Side-chain swaps in a minibinder against a Streptomycetaceae STAS domain-containing protein

The target is a STAS domain-containing protein from Streptomycetaceae.

Target sequence: MQPVLRTAHRNGPEGVRVVEVAGDADMDTTAPLRTALHRAVGARPAPVAVVVDCSGLEFCAAAGLNVLLRSREAALAAGVDFRLAAPRRQMRQLLRLTETDRVFTVDRARPTVVPAEHGTTAYAPPRRNGRPHPTAPPAPPVHGGTIAADPVRRH

Starting binder sequence: SLAIAESLQYLKFPLRVEVEPGGSSSFYVDGHEVEEEEIRRVLRESKDNPEEMNRRFEEIMRR

Backbone model:
């Protein structure tokens, strides 16, 4: 059996970029994971934060964890907040074993995803709500006028 | 930042956790099942020395 990893980029609220990941994050899948996270962290205009939606990640091994750690370091160097969201039990056990649950900011819930606007995929401009804080995980504000689910696109 | 996390970036061996539906966990280094506490001991005792961390995991796998 060949492990696979799928990624999708979504817009979050207030300049947040969401990267949905699904499948297995291990030795054979590090390249697509690295590419997706590099693209998100290096996006222009720069996002306020990158949130990795781990809810579809059935399996994570140390190789996948290392890609996440390196992406976190790149994000911090670029002034971009970096969070994991909704890791499953298998991933949570890996984070605990390696004590990286104290390194990442981990949200229990899946991130909010907003629909793409007509004819554009550009972020809303970042709002200045203060600097991210390791112990202050504010929910991003959601503007009214959310419309029907956006089309699914793969990269 | 946590010293273990920094050294893990140089780990040469797959480190895996498998979770059974009943909630039990099994831990593996390069496909060899290893007790959780033994893995944690290697990680903690060699947290600032990734060369030592890799050497200790290799030693475990040869047993």
């Amino acid at each position: 059996m060949q492990p696979v990893l799928r990624t999708a980029h979504r817009n979050g609220p207030e300049g947040v970029r969401v990267v949905e990941v699904a499948g297995d994050a291990d030795m054979d899948t590090t390249a697509p994971l690295r590419t997706a996270l590099h693209r998100a962290v290096g996006a222009r205009p720069a996002p306020v934060a990158v949130v990795v939606d781990c809810s579809g990640l059935e399996f994570c091994a140390a190789a996948g964890l290392n890609v996440l750690l390196r992406s976190r370091e790149a994000a911090l160097a670029a002034g971009v907040d970096f969070r994991l969201a909704a890791p499953r039990r298998q991933m949570r056990q890996l984070l605990r074993l390696t004590e990286t649950d104290r390194v990442f900011t981990v949200d229990r819930a899946r991130p909010t995803v907003v629909p793409a606007e007509h004819g554009t995929t550009a972020y809303a401009p970042p709002r200045r709500n203060g600097r991210p804080h390791p112990t202050a995980p504010p929910a991003p504000p959601v503007h009214g006028g959310t419309i029907a689910a956006d089309p699914v696109r793969r990269h | 930042s946590l010293a273990i996390a920094e050294s893990l970036q140089y780990l040469k061996f797959p480190l895996r956790v498998e979770v059974e539906p009943g909630g039990s966990s099994s831990f593996y280094v390069d496909g060899h099942e290893v007790e959780e506490e033994e893995i944690r001991r290697v990680l903690r005792e060699s947290k600032d020395n990734p060369e030592e961390m890799n050497r200790r995991f290799e030693e475990i796998m040869r047993r």

All structures and binding effects described here are computational predictions, and none has been measured.

The Q9H/F13L variant is expected to bind the target more avidly than the starting design, which is the initial reference. In the binder's first helix, Q9 only grazes target N66 and R70, whereas H9 rests against L69 and R70. Loop position 13 makes no lasting contact with either side chain. The flat imidazole ring may offer a better packing surface, although the swaps are not tested separately. Both carry forward into the new reference.

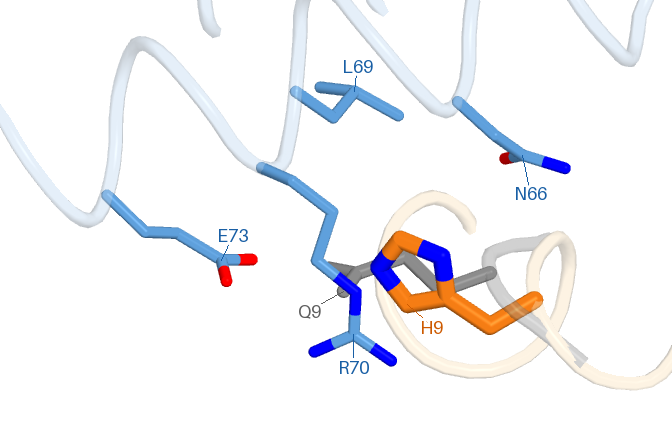
Q9H near target N66, L69, R70 and E73, with the old side chain gray, the new one orange and target residues blue. Throughout, dashed lines are the polar contacts of just the one model drawn; the discussion ignores those that don't recur across predictions.

The R16L/V17Q variant is predicted to bind far less tightly than the reference. On the binder's first strand, R16 lies against target F59, while V17 packs on Q93 and L94 and hydrogen-bonds through its backbone to Q90. The variant cannot be placed reliably on the target. A polar glutamine may be ill suited to the spot beside L94.

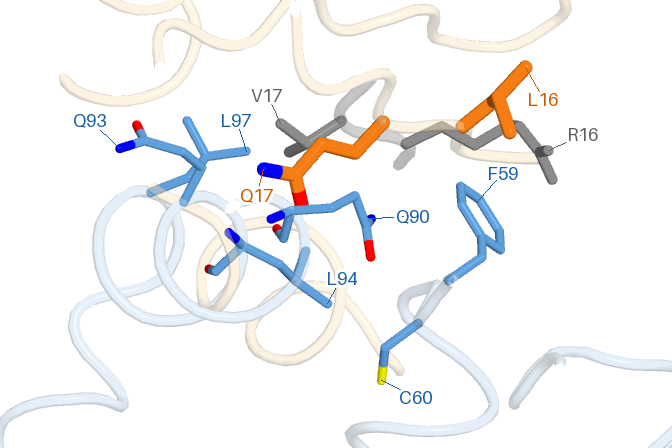
R16L and V17Q laid onto the earlier pose, near target F59, Q90, Q93 and L94.

For L8I/H9R/R16Y against the reference, the predicted binding advantage goes to the variant. Binder I8 keeps the leucine's packing on target T98 and backbone hydrogen bond to N66. R9 gives up the histidine's contact with target L69 but adds a salt bridge to E73 and a backbone hydrogen bond to N66, still packing on R70 despite their like charges. Y16 covers target A61 as well as F59, plausibly because a broad ring suits this nonpolar patch. The swaps carry forward together as the reference.

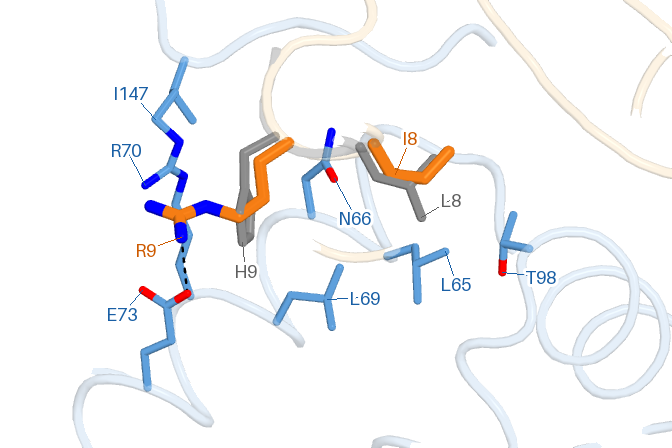
L8I and H9R near target N66, R70, E73 and T98, with the old binder laid onto the new pose.

The modeled complex suggests that Y10W/K12Y/Y16I greatly loosens binding relative to the reference. Binder positions 10 and 12 have no persistent target contact before or after. I16 still meets target F59 but loses A61, so the smaller, branched side chain may be a poor substitute for the ring. Effects of the other swaps on the binder itself cannot be excluded.

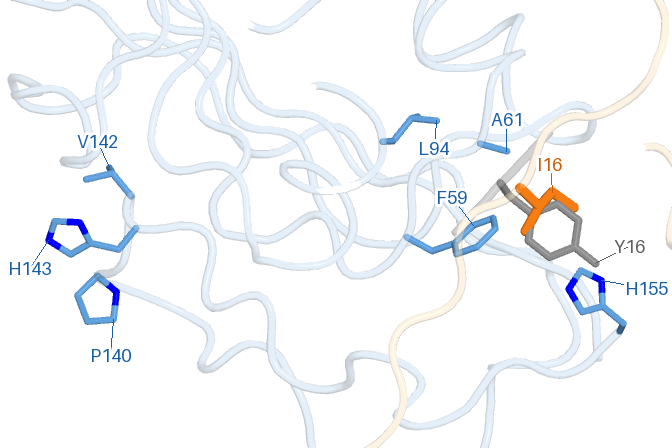
Y16I near target F59, A61 and L94.

The L2S/P14L variant is expected to bind much less avidly than the reference. Near the binder's amino terminus, L2 packs against target V103, which the small, polar S2 scarcely reaches. L14 gains a contact with target M27 that the loop proline lacks, but the binder shifts and its S1 loses a backbone hydrogen bond to target E99. Lost nonpolar packing and a less constrained loop are both plausible causes.

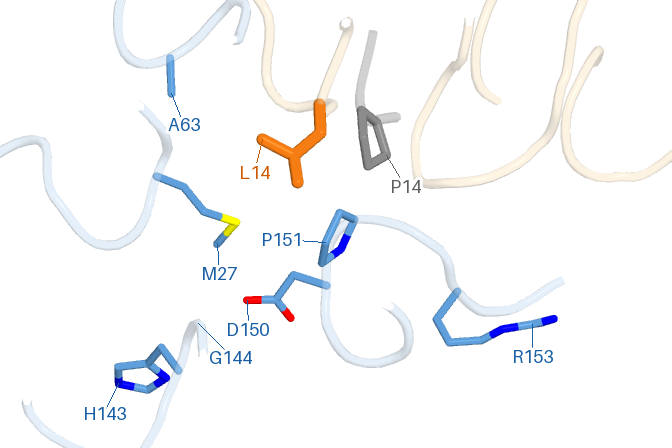
P14L near target M27 and A63.

The L13P/S25L/F27A variant is predicted to bind far less tightly than the reference. Binder L13 makes no regular target contact, and on the second strand S25 only brushes target Q93 while F27 packs on L97. No dependable binding mode emerges after the swaps. Removing the phenyl ring probably leaves a gap beside L97, and proline could also distort the loop.

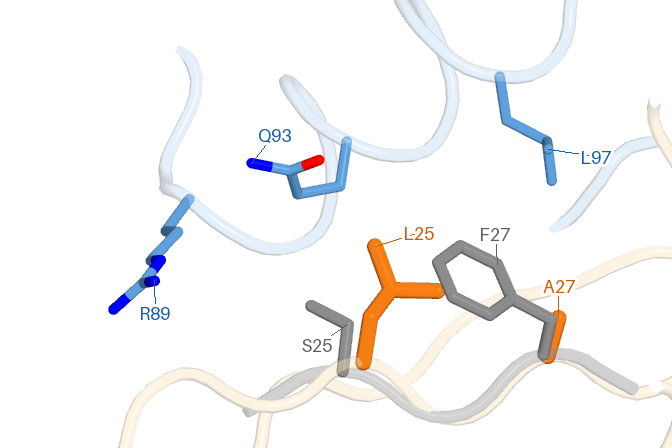
S25L and F27A near target R89, Q93 and L97.

For L2Q/I39K/L43Q, predicted binding favors the reference by a wide margin. Binder L2 packs on target V103, and I39 and L43 in the second helix pack on L97 and T98, respectively. The variant's position on the target is uncertain. Each swap puts a polar or charged group in place of a hydrocarbon, which probably undermines this largely nonpolar contact surface.

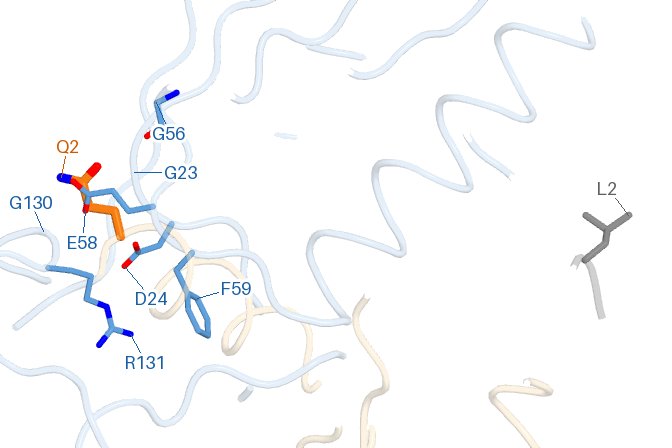
L2Q laid onto the earlier pose, with target D24, E58 and F59 among the residues drawn.

Modeling suggests that S1A/V19S loosens binding relative to the reference. Binder A1 loses the serine's backbone hydrogen bonds with target E99 and merely grazes V103, and the salt bridge from binder R40 to E99 also disappears. On the first strand, S19 keeps the valine's contact with target Q90 but trades packing on R89 for a hydrogen bond. That bond apparently does not offset the combined losses.

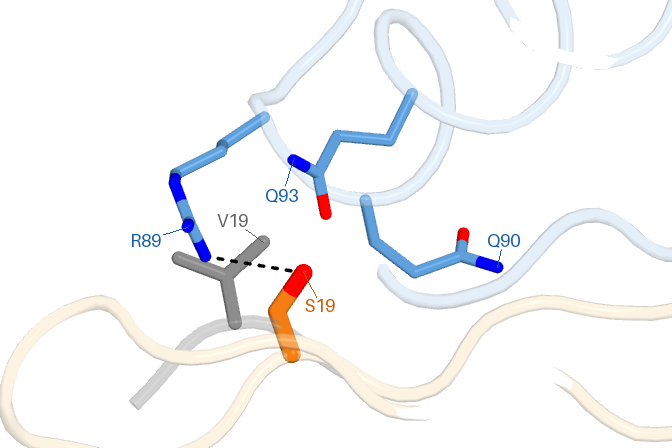
V19S near target R89, Q90 and Q93.

The S7G/I8L/V19I variant is expected to bind more avidly than the reference. Binder position 7 has no sustained target contact as serine or glycine. The restored L8 meets target N66 and T98 as I8 does, and I19 packs on R89 and Q90 as V19 does. The binder shifts on the target, and the larger isoleucine may fit more snugly, but the unchanged partners leave the gain unexplained. This variant becomes the reference.

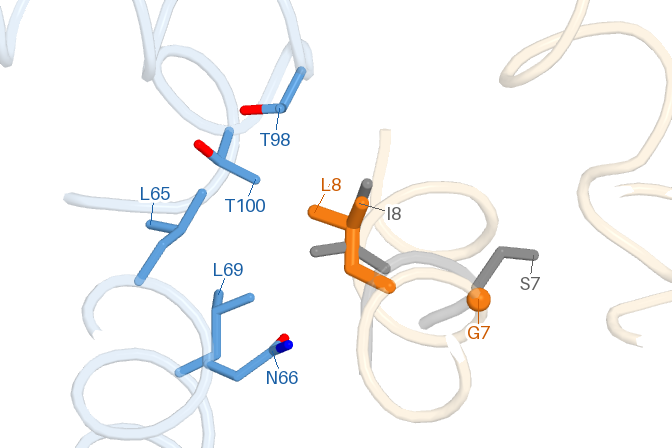
S7G and I8L near target L65, N66, L69 and T98.

The V17Y/S24D/S25E variant is predicted to bind much less tightly than the reference. Binder V17 sits against target Q93 and L94, while S24 lightly touches R89 and S25 lightly touches R89 and Q93. Acidic side chains could in principle pair with R89, yet the variant yields no trustworthy complex. Tyrosine may be too bulky for the valine's place.

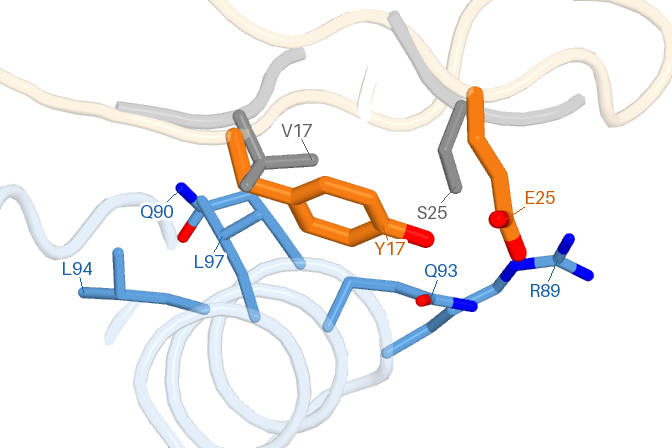
V17Y and S25E laid onto the earlier pose, near target R89, Q90, Q93 and L94.

For L11A/L15R, the predicted binding advantage lies heavily with the reference. Binder L11 makes only glancing contact with target A62, but L15 packs on A62 and L97 and forms a backbone-to-backbone hydrogen bond with A62. The variant has no well-defined placement. Arginine would bring a charge between nonpolar side chains, a likely source of the loss.

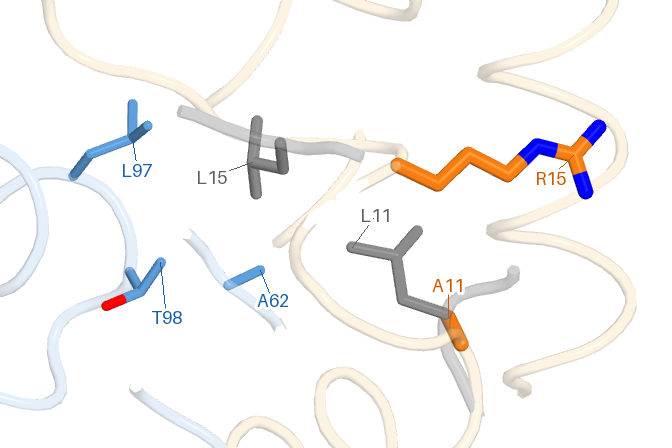
L11A and L15R laid onto the earlier pose, near target A62, L97 and T98.

The modeling suggests that L2I/A5I/F27E sharply loosens binding relative to the reference. Binder L2, A5 and F27 pack on target V103, L69 and L97, respectively, and their replacements leave the docking unresolved. Glutamate is a poor chemical match for L97, and isoleucine may crowd the space that alanine occupies beside L69.

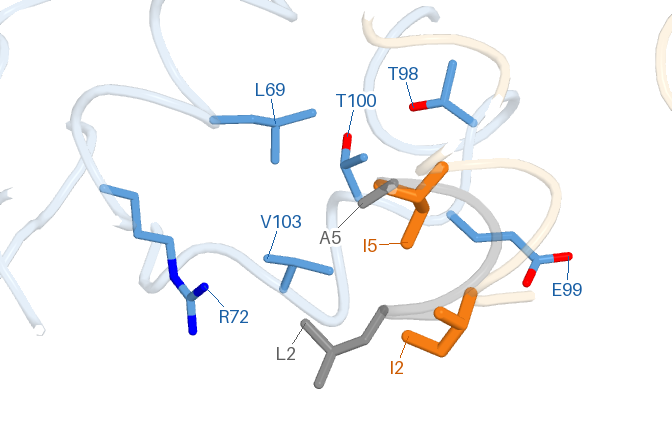
L2I and A5I near target L69, R72 and V103.

The R9Y/L11E variant is expected to bind far less avidly than the reference. In the reference, binder R9 packs on target R70 but no longer forms its salt bridge to E73. Y9 holds no stable contact, and E11 skims target N66 instead of A62. The binder moves, its R40 gaining contact with target L97 and its S1 losing the hydrogen bond to E99. Lost packing on R70 may contribute, as may the new charge at position 11.

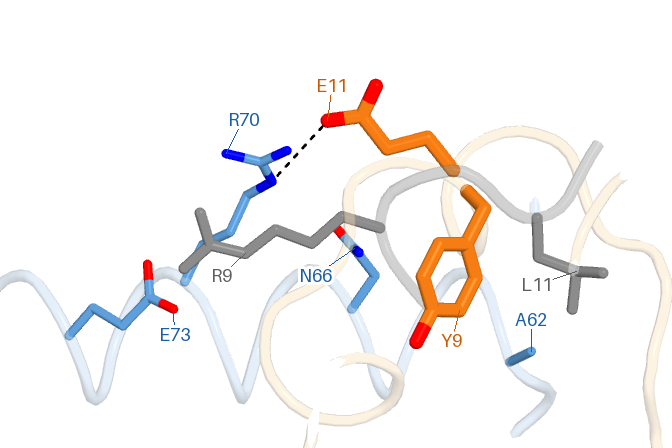
R9Y and L11E near target A62, N66, R70 and E73.

The E6R/E18K/G23W variant is predicted to bind less tightly than the reference. Binder R6 removes the like-charge pairing of E6 with target E73, and position 18 stays out of contact. W23 keeps the glycine's backbone hydrogen bond to target R89 and adds packing there. Binder R9 also gains contacts with target R70 and E73, and binder R40 with L97. These apparently favorable changes do not account for the loss.

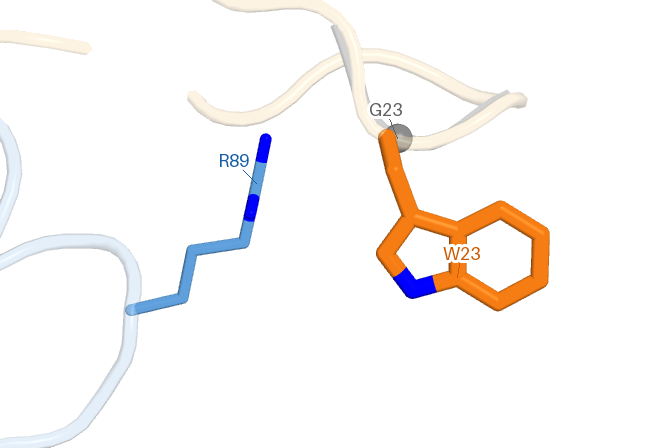
G23W beside target R89.

For I4M/R9S/I19L, the reference has the predicted binding advantage. Binder M4 still packs on target E99, and L19 on R89 and Q90. S9 replaces the arginine's packing on target R70 with a backbone hydrogen bond. Binder S1 and L2 lose their hold on target E99 and V103, and E6 leaves the vicinity of E73. A less securely seated first helix may explain the result.

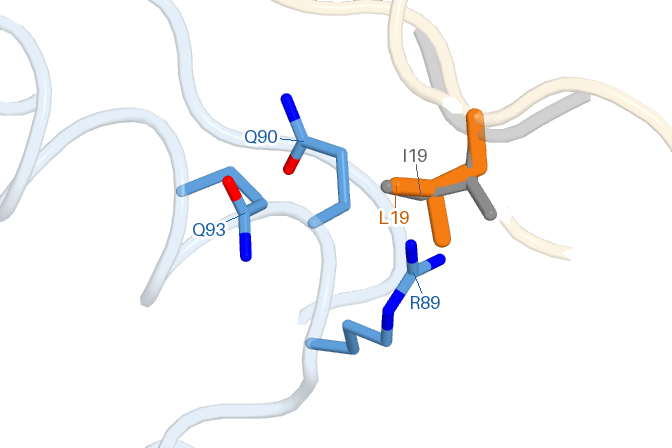
I19L near target R89, Q90 and Q93.

The computed result suggests that S1E/P14M/I39G greatly loosens binding relative to the reference. Binder S1 hydrogen-bonds to the backbone of target E99, P14 brushes M27, and I39 packs on L97. The variant adopts no reliable pose. Glycine removes the packing side chain and may destabilize the second helix, while glutamate could be repelled by E99.

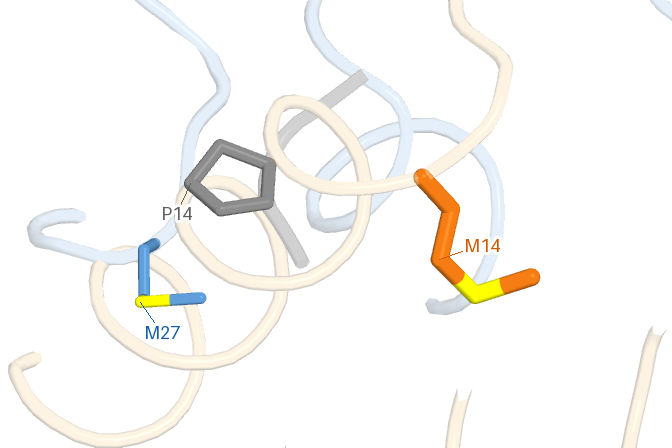
P14M laid onto the earlier pose, beside target M27.

The L15Y/R40K/R44M variant is expected to bind much less avidly than the reference. Binder L15 lies against target A62 and L97, R40 engages the R96 backbone and forms a salt bridge with E99, and R44 only just reaches E99. The variant's arrangement on the target remains undetermined. Tyrosine may overfill the leucine's site, and lysine keeps the charge but may not reproduce arginine's hydrogen-bonding geometry.

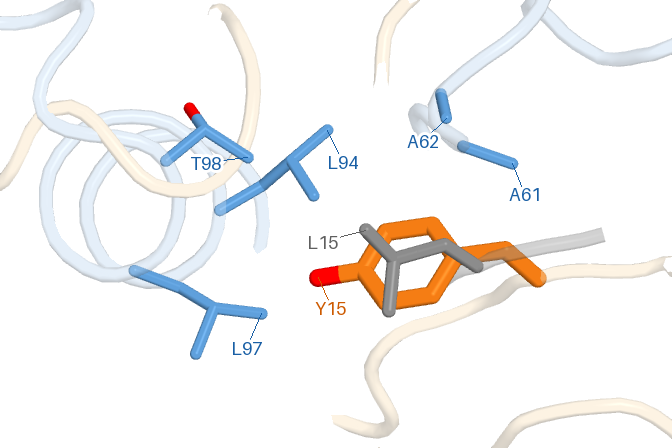
L15Y laid onto the earlier pose, near target A61, A62, L94 and L97.

The best design overall is the reference established by S7G/I8L/V19I. It differs from the start by S7G, Q9R, F13L, R16Y and V19I, has a confidently modeled interface, and is predicted to bind far better than the starting design.

Final binder sequence: SLAIAEGLRYLKLPLYVEIEPGGSSSFYVDGHEVEEEEIRRVLRESKDNPEEMNRRFEEIMRR

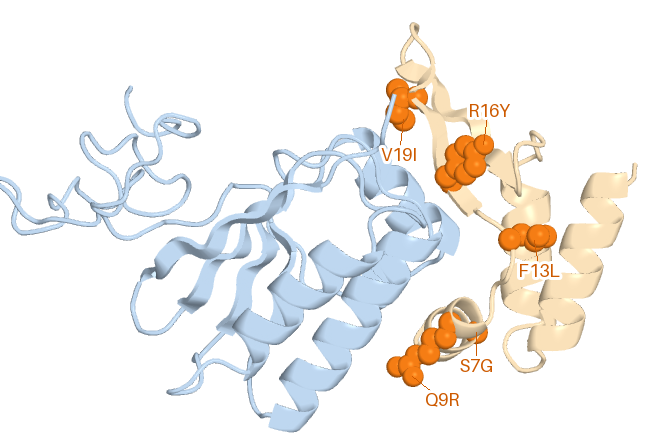
The final complex, with the target pale blue, the binder pale orange and side chains that differ from the start shown as orange spheres.

Because every variant combines swaps, the preferences at individual positions are inferences. The predictions favor nonpolar coverage of target L97 and T98 by binder L15, F27, I39, L43 and leucine or isoleucine at position 8. Along the binder's first strand, they favor tyrosine at 16 over target F59 and A61, a compact valine at 17 beside L94, and isoleucine at 19 against R89 and Q90. In the first helix, they favor L2 against target V103, a small A5 against L69, and arginine or histidine at 9 against R70. The polar anchors to preserve are the backbone hydrogen bonds from binder S1, L8, L15, V17 and G23 to target E99, N66, A62, Q90 and R89, respectively, and the links from binder R40 to target R96 and E99.

The predictions disfavor polar, charged or truncated side chains at the nonpolar packing positions, tyrosine at binder positions 15 or 17, and leucine or isoleucine at 16. Added contacts with target M27 or R89 do not by themselves signal better predicted binding.